# A nanobody against a GNAT family N-acetyltransferase

The target is a GNAT family N-acetyltransferase: MIAEVTTNGGAAGVLLRSKSIIADDPASWSATEVGAGGMTESLVRPIYSALATRHSSVALGDDRAKRFLPSISPFACSRNDSADAVAALAGLVEPGDGLVFLQGDPVVLPDVLTAEISADGVQLVAEAPIESGPDPEIMRLGPADAADMLALATIAQPGPFTLEAQRLGVFWGVRRDGVLVAMAGERLGQPGFTEVSGVATHPDFRGLGLARRLSLRVAADICARGERPFLHAYAANAAAIALYRSIGFSVSRPMFVCFARRNA

The starting nanobody, numbered sequentially like the target: QVQLVESGGGLVQAGDSLRLSCAASGRNVIPLNMGWFRQAPGKERERVASISIVNGSTDYADSVKGRFTISRDNAKRTLYLQMNTLKPEDTAVYYCAAPEVFSGNYWGQGTQVTVSS

Predicted starting complex, target first:
Amino acid sequence: MIAEVTTNGGAAGVLLRSKSIIADDPASWSATEVGAGGMTESLVRPIYSALATRHSSVALGDDRAKRFLPSISPFACSRNDSADAVAALAGLVEPGDGLVFLQGDPVVLPDVLTAEISADGVQLVAEAPIESGPDPEIMRLGPADAADMLALATIAQPGPFTLEAQRLGVFWGVRRDGVLVAMAGERLGQPGFTEVSGVATHPDFRGLGLARRLSLRVAADICARGERPFLHAYAANAAAIALYRSIGFSVSRPMFVCFARRNA
Amino acid sequence: QVQLVESGGGLVQAGDSLRLSCAASGRNVIPLNMGWFRQAPGKERERVASISIVNGSTDYADSVKGRFTISRDNAKRTLYLQMNTLKPEDTAVYYCAAPEVFSGNYWGQGTQVTVSS
């Protein structure tokens, strides 16, 4: 049984033509270059690299530590583990509120932040360019689909889903009888890399392979722009990891995931 | 791998109260929001209430505002829905749901609430 994957993300649909800073030719990041080492350094702290580059217009903080606007995401990350960078995290959240961390090294927090929940993640990165065959059901979504995307997010995900989801990247969807029943899109983005995320499937349409098909479409679109797709899953989610391996991803590194709350 | 289990449903009279619970089991996940949905026979599933893990803010469907209250017990990792002044139109299967940071959405199997007039 393949697990269904959905997201509560903010987005902006702005990232159609990105160029990898590692290579001039998009195809040059193929599997042989993955083995060169150090090619995914910006993905060790993918929240920081995204907020410092592609998502800088929706970032709060400074060079020491950054977070997304609260209306978009609870994600935050310090630049590194220096005392100044770690201390700067405190200013990104109000007392009583929390932040979510996702990074390739252990999460170091200032005294005023307390880790309440920790989980083990993995980062998966495409081994080679991913292609998707024709799938006439899958359509690129845009601003005109925003109301339908909100309706799907409302039934498929608790909590608000706004037009801000499309501020982070492109979404794709499937309609049945005029109703948007599944979607997937992009979230974190930095030079050369874009995250597959935003997967939502209407409860009555689960188990039909829609999440797999849409994830494949999103990944292929990222590759067509000359970027390398990546994504995250909980380490214990063997079904999701198997699904993503079946479409061309492999585990690149463990990830530390943490929700921390600022003391009152 | 993550299971959400609803409980507390049942048959009650109009005007009665019920408290639904949703307990998470299985591996740790980090939900962004948690919420309650309901589905009456022949109707689409609709959002009833949600609560943000990040700052505790709540949101309610207009049909339940003032009557229903969502809350969380962080220590027990349990979500609650207090339903007061129940009406026959509140009859539905109630589901809890929790999206998480990795684009997952976890649903319970639901608990039946039936309100007779």

All structures and binding effects here are computed rather than measured, and they may be mistaken.

## CDR3 and the surface beneath it

The binder's F102, in CDR3, nestles among the target's L102, H232, A233, Y234 and V257. Does F102→R compromise recognition? Yes, predicted recognition falls far below that of the reference, the best design so far and the base for each mutant. No reliable pose emerges, probably because this largely nonpolar site suits a phenyl ring better than a charged group.

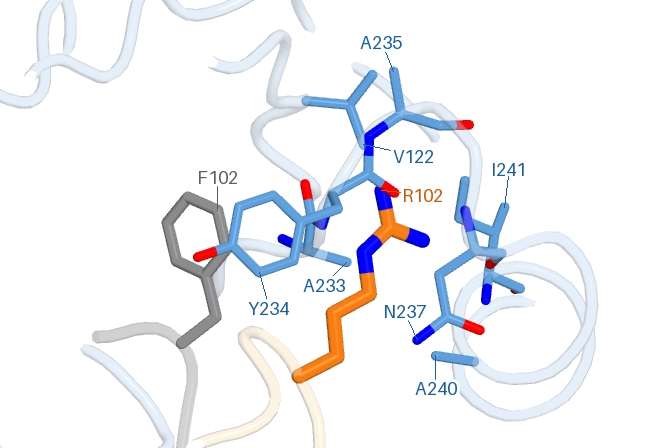
F102→R (old side chain gray, new orange) is laid onto the reference pose near target A233, Y234 and N237 (blue). Dashes in these pictures mark polar contacts in a single prediction; the text goes by what most predictions agree on, which may be fewer bonds.

Nearby, the binder's N105 hydrogen-bonds to the target's A156 backbone and touches Q157. If we swap in N105→Q, does the binder hold on any differently? Not really; the prediction is much as before. The longer amide keeps the bond and reaches target E4 and R206, hydrogen-bonding to the latter, but these additions bring no clear gain.

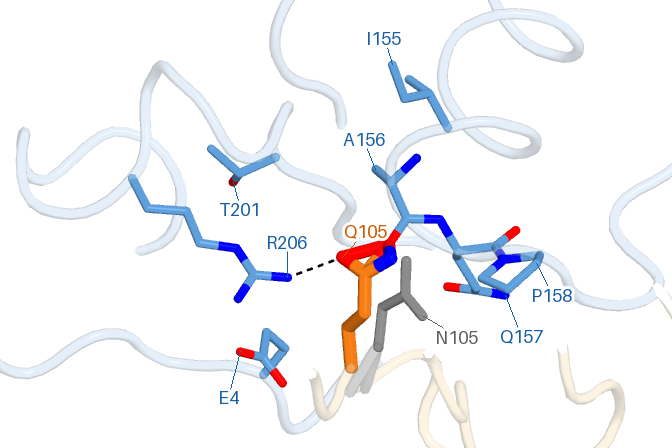
N105→Q is shown with target E4, A156, Q157 and R206.

The binder's S103 only grazes target V5, S197, G198 and V199. Is S103→M a good idea or a bad one? Neither, really: predicted binding holds steady. Methionine rests against G198, while the binder's N28 loses its hydrogen bond to the target's S118 backbone. Nonpolar bulk seems to add little here.

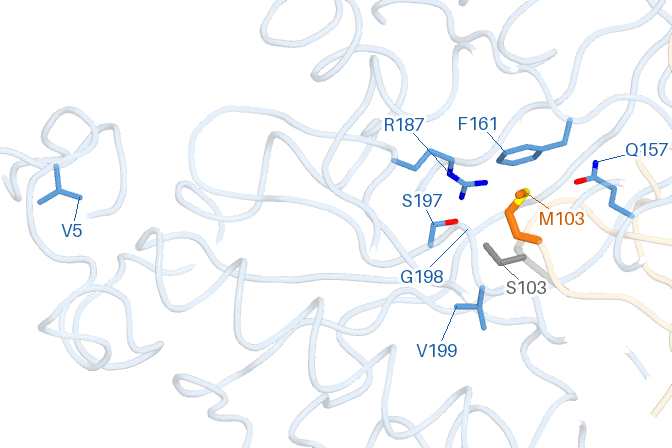
S103→M is shown with target S197, G198 and V199.

The binder's V101 leans on target F75. Would V101→M be worth keeping? No, predicted binding declines, and the mutant finds no trustworthy pose. Both residues are hydrophobic, so valine's compact, branched shape may be what matters.

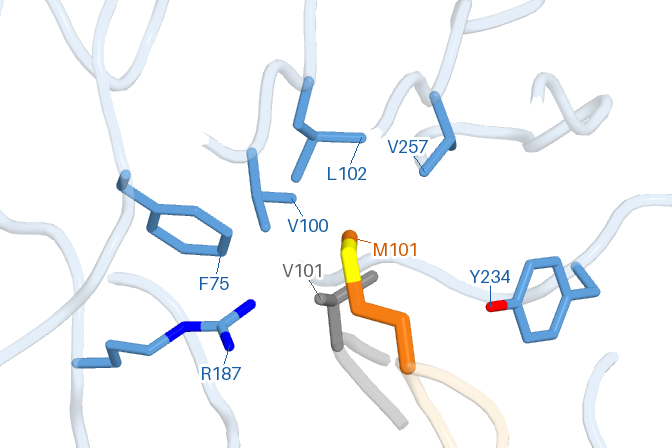
V101→M is shown with target F75, V100 and R187.

Back at the binder's S103, with its faint contacts around target S197, does S103→D compromise recognition? No, predicted recognition improves, and this mutant becomes the reference. Aspartate hydrogen-bonds to S197 and the G198 backbone and lies against V199. Elsewhere, binder S50 gains a bond to the target's P158 backbone, and binder E100 to target Y234. A short carboxylate probably satisfies donors that serine hardly reaches and methionine cannot engage well.

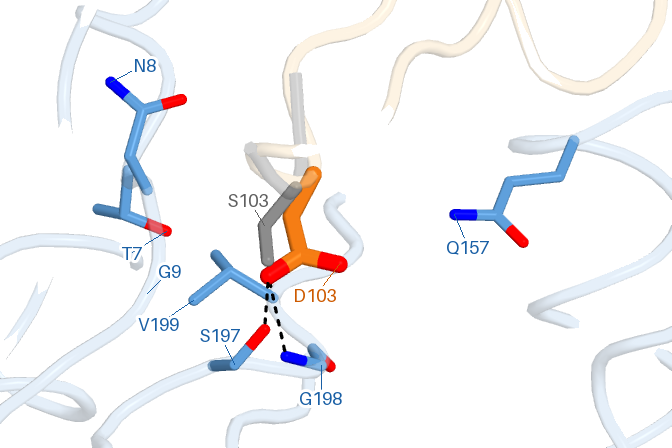
S103→D is shown with target S197, G198 and V199.

## CDR1 and its neighbours along the target's strands

In CDR1, the binder's N28 touches target I117 and hydrogen-bonds to the S118 backbone, while binder G35 just brushes target P158. With N28→W and G35→F together, does the binder hold on any differently? Yes, its predicted hold is far weaker, with no dependable pose. Either large ring could crowd its surroundings, and the pair cannot tell us which matters.

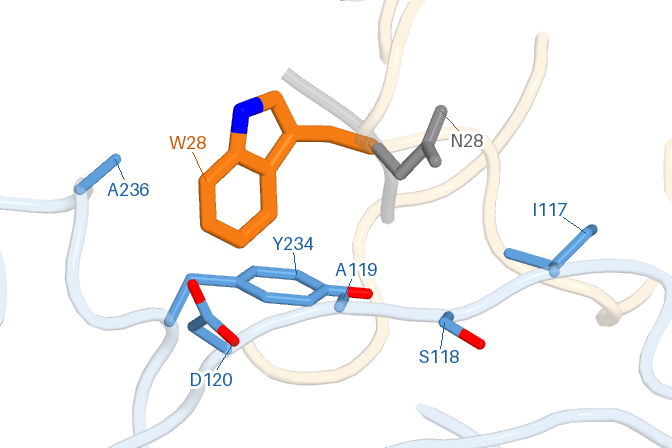
N28→W is shown with target I117, S118 and A119.

The binder's I30 contacts target V100, I117, S118, V257 and C258, and its backbone bonds to Y234. In CDR2, I53 lies against target F259, with a backbone bond to R261. Is pairing I30→V with I53→T a good idea or a bad one? A bad one, as predicted binding drops. T53 preserves its contacts, while V30 keeps the backbone bond but otherwise touches only V100 and V257. Thinner packing there is a plausible cause, though both positions have changed.

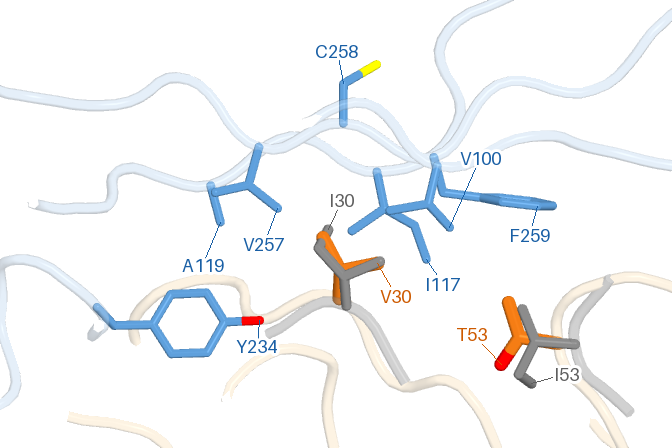
The I30→V, I53→T mutant is shown near target V100, I117, V257 and F259.

Would I30→V alone, at that same hydrophobic patch, be worth keeping? No, predicted binding declines again, so this edit is enough to cause a loss. The binder shifts, and valine meets target I117, V257 and F259 while leaving V100, S118 and C258. Isoleucine's extra carbon probably helps span the patch.

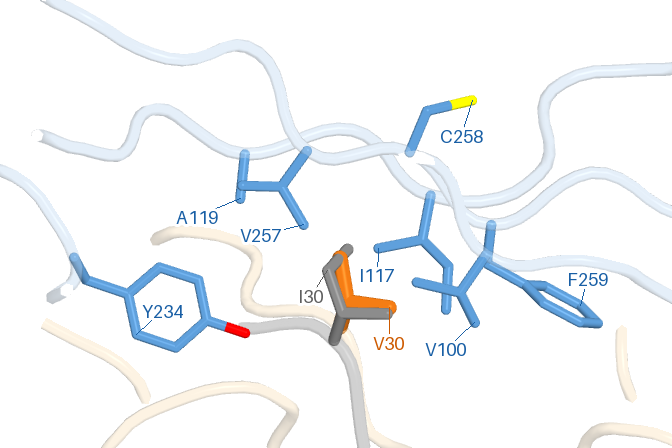
I30→V is shown with target V100, I117, V257 and F259.

Consider again the binder's N28, beside target I117 and bonded to S118. Does N28→M compromise recognition? Yes, severely, in the prediction. Methionine scarcely reaches I117, the hydrogen bond disappears, and the binder moves, separating its framework F37 from target P158. This spot may prefer a polar side chain, though the lost bond alone hardly explains so large a drop.

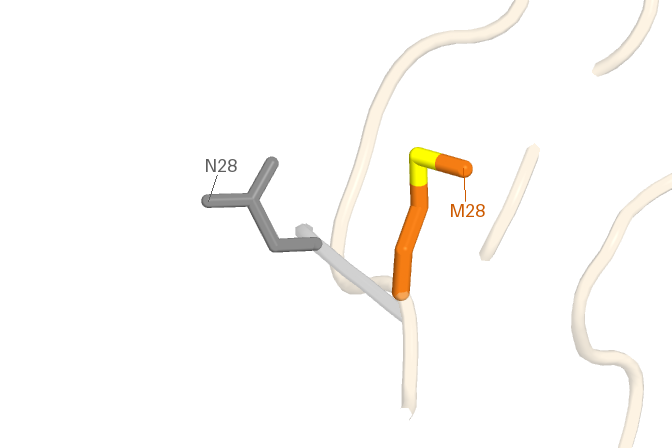
N28→M is shown with the old binder laid onto the new pose and no target residue close enough to draw.

## CDR2 and CDR3 across the binding face

The binder's G56, in CDR2, has no lasting target contact, and its N105 bonds to the target's A156 backbone. If we swap in G56→N and N105→Q, does the binder hold on any differently? Yes, it is predicted to hold on better, and both edits enter the reference. N56 skims target R261, and Q105 rests against A156. These light contacts do not explain the gain. N105→Q was neutral on an earlier reference, but G56→N has no test alone, so neither gets sole credit.

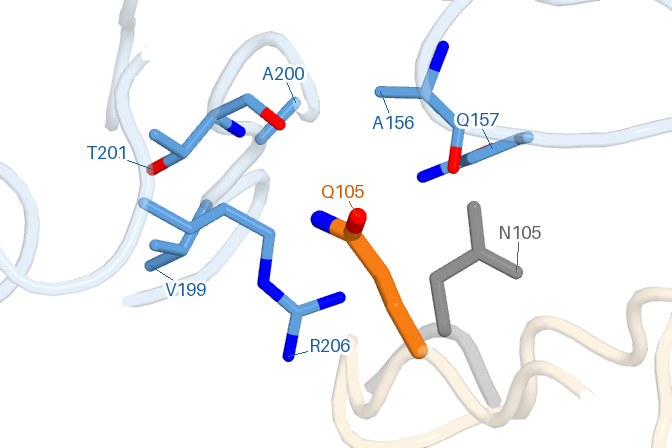
N105→Q is shown with target A156, T201 and R206.

The binder's I53 still lies against target F259, its backbone bonded to R261. Is I53→R a good idea or a bad one? A bad one: predicted binding drops sharply. Arginine keeps both contacts and adds a salt bridge to target E116, but the binder shifts and its I30 leaves target V100 and F259. The new charge pair apparently cannot repay the disturbed packing.

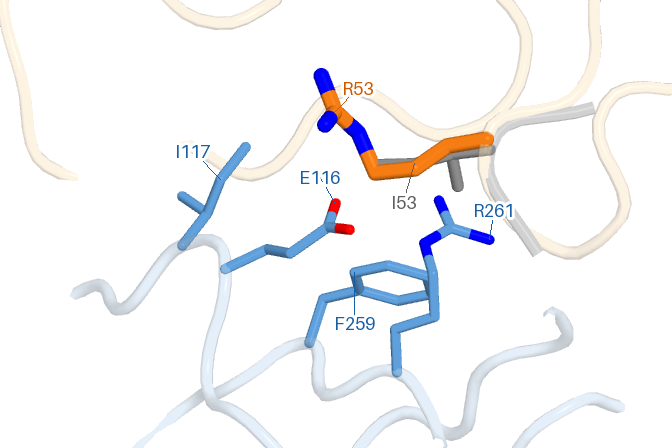
I53→R is shown with target E116, F259 and R261.

The binder's E100 hydrogen-bonds to target Y234, and its F102 fills the neighbouring site by target L102 and V257. Would E100→W with F102→H be worth keeping? No, predicted binding declines steeply, and no credible pose remains. Tryptophan removes a hydrogen-bond acceptor, and histidine brings polarity to a largely nonpolar site. Either could be responsible.

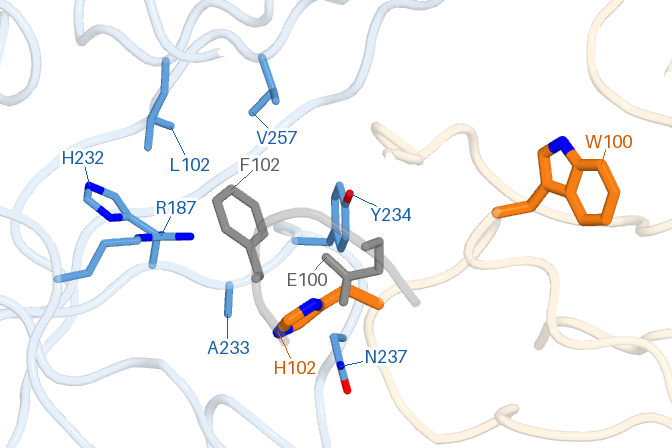
E100→W and F102→H are laid onto the reference pose near target L102, H232, Y234 and V257.

## The bases of the loops and their target contacts

At the start of CDR3, the binder's P99 touches target Q157 and P158. Does P99→F compromise recognition? No, predicted recognition improves, and the edit joins the reference. Phenylalanine keeps the same partners, but the pose adjusts: binder I30 gains target S118 and A119 while leaving F259, and binder P31 meets target I117. A longer side chain, or release from proline's backbone constraint, may let the binder seat better.

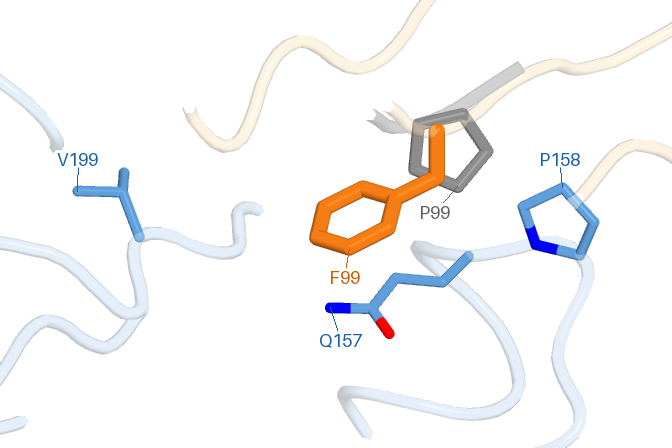
P99→F is shown with target Q157, P158 and V199.

The binder's N28 retains its contact with target I117 and its bond to S118. With N28→H, does the binder hold on any differently? Not really; the modelled hold is about the same, and asparagine stays. In a shifted pose, histidine only brushes target I117, S118, A119 and Y234. The hydrogen bond thus looks dispensable, and polarity may be what separates histidine from methionine here.

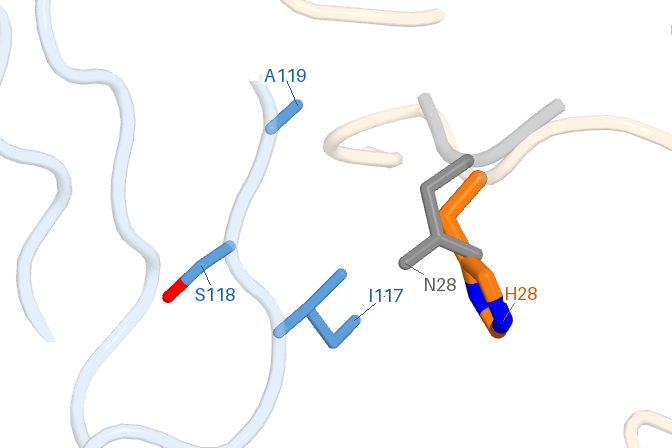
N28→H is shown with target I117, S118 and A119.

The binder's F99 now lies against target Q157 and P158. Is F99→K a good idea or a bad one? Neither, as predicted binding holds steady. The pose moves, but lysine keeps both partners and hydrogen-bonds to Q157. Its long carbon chain may stand in for the ring.

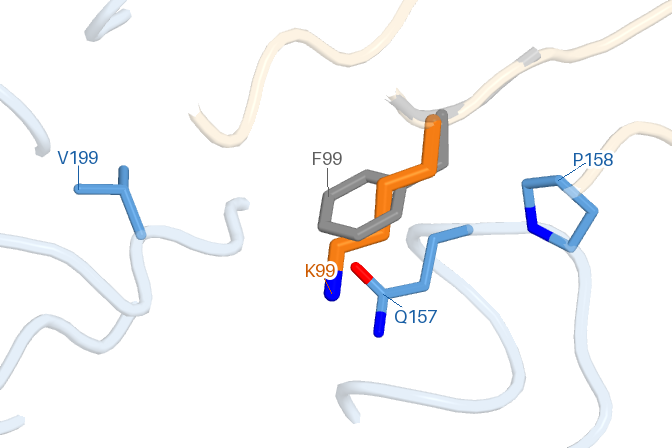
F99→K is shown with target Q157, P158 and V199.

Would F99→L, facing the same target Q157 and P158, be worth keeping? Not especially; predicted binding barely changes, so phenylalanine stays. Leucine keeps both contacts as the binder shifts, and its framework R47 bonds to the backbones of target Q157 and G159. With three unlike side chains performing similarly, the gain over proline probably owes little to aromaticity.

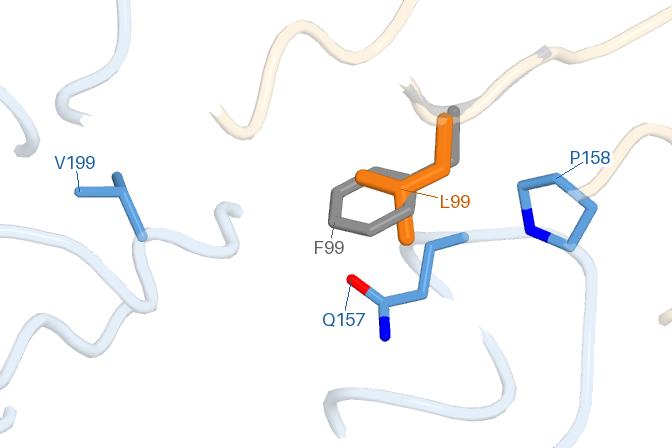
F99→L is shown with target Q157, P158 and V199.

The binder's I53 contacts target F259 and R261, while its V101 touches target F75 and makes a backbone bond to R187. Do I53→V and V101→W together compromise recognition? Yes, predicted recognition is far poorer. Valine keeps the R261 bond but loses F259. Tryptophan spreads across target S73, P74, F75 and V100 and loses the R187 bond, and the binder shifts. Crowding at 101 would fit the methionine result, but the edits are not separated.

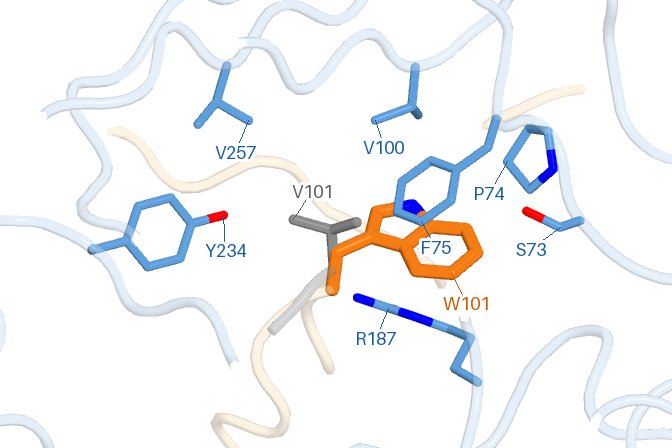
V101→W is shown with target S73, P74, F75 and V100.

## What this target wants

The best design carries G56→N, P99→F, S103→D and N105→Q, and is predicted to bind far better than the start: QVQLVESGGGLVQAGDSLRLSCAASGRNVIPLNMGWFRQAPGKERERVASISIVNNSTDYADSVKGRFTISRDNAKRTLYLQMNTLKPEDTAVYYCAAFEVFDGQYWGQGTQVTVSS

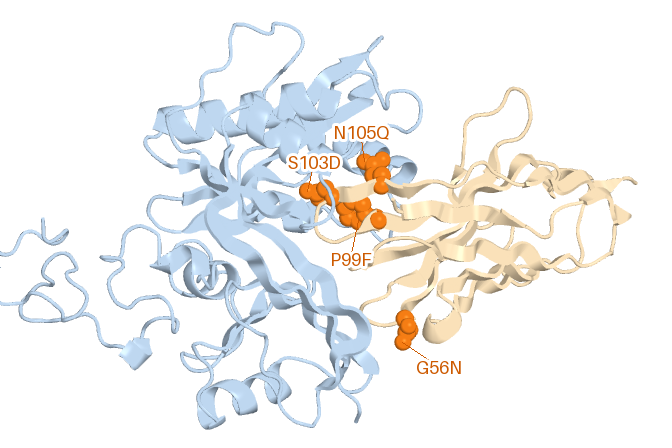
The final complex shows the target in pale blue and the binder in pale orange, with changed side chains as orange spheres.

The predictions favor hydrophobic anchors of the right size on the binder: F102 against target L102, Y234 and V257, I30 across target V100, I117 and V257, and compact V101 beside target F75. I53 suits target F259, although only arginine is tested there alone.

Around these anchors, they favor a short acceptor, D103, facing target S197 and G198. Binder E100 keeps its bond to target Y234, and N56 and Q105 are supported as a pair. Position 99 accepts phenylalanine, leucine or lysine against target Q157 and P158, while position 28 takes polar asparagine or histidine.

They disfavor arginine at binder positions 53 and 102, methionine at 28 and 101, and shortening I30. Every mutant that introduces tryptophan also fares badly, though always with a second edit. An added salt bridge or hydrogen bond is no assurance of a predicted gain, especially when the anchors move to make it.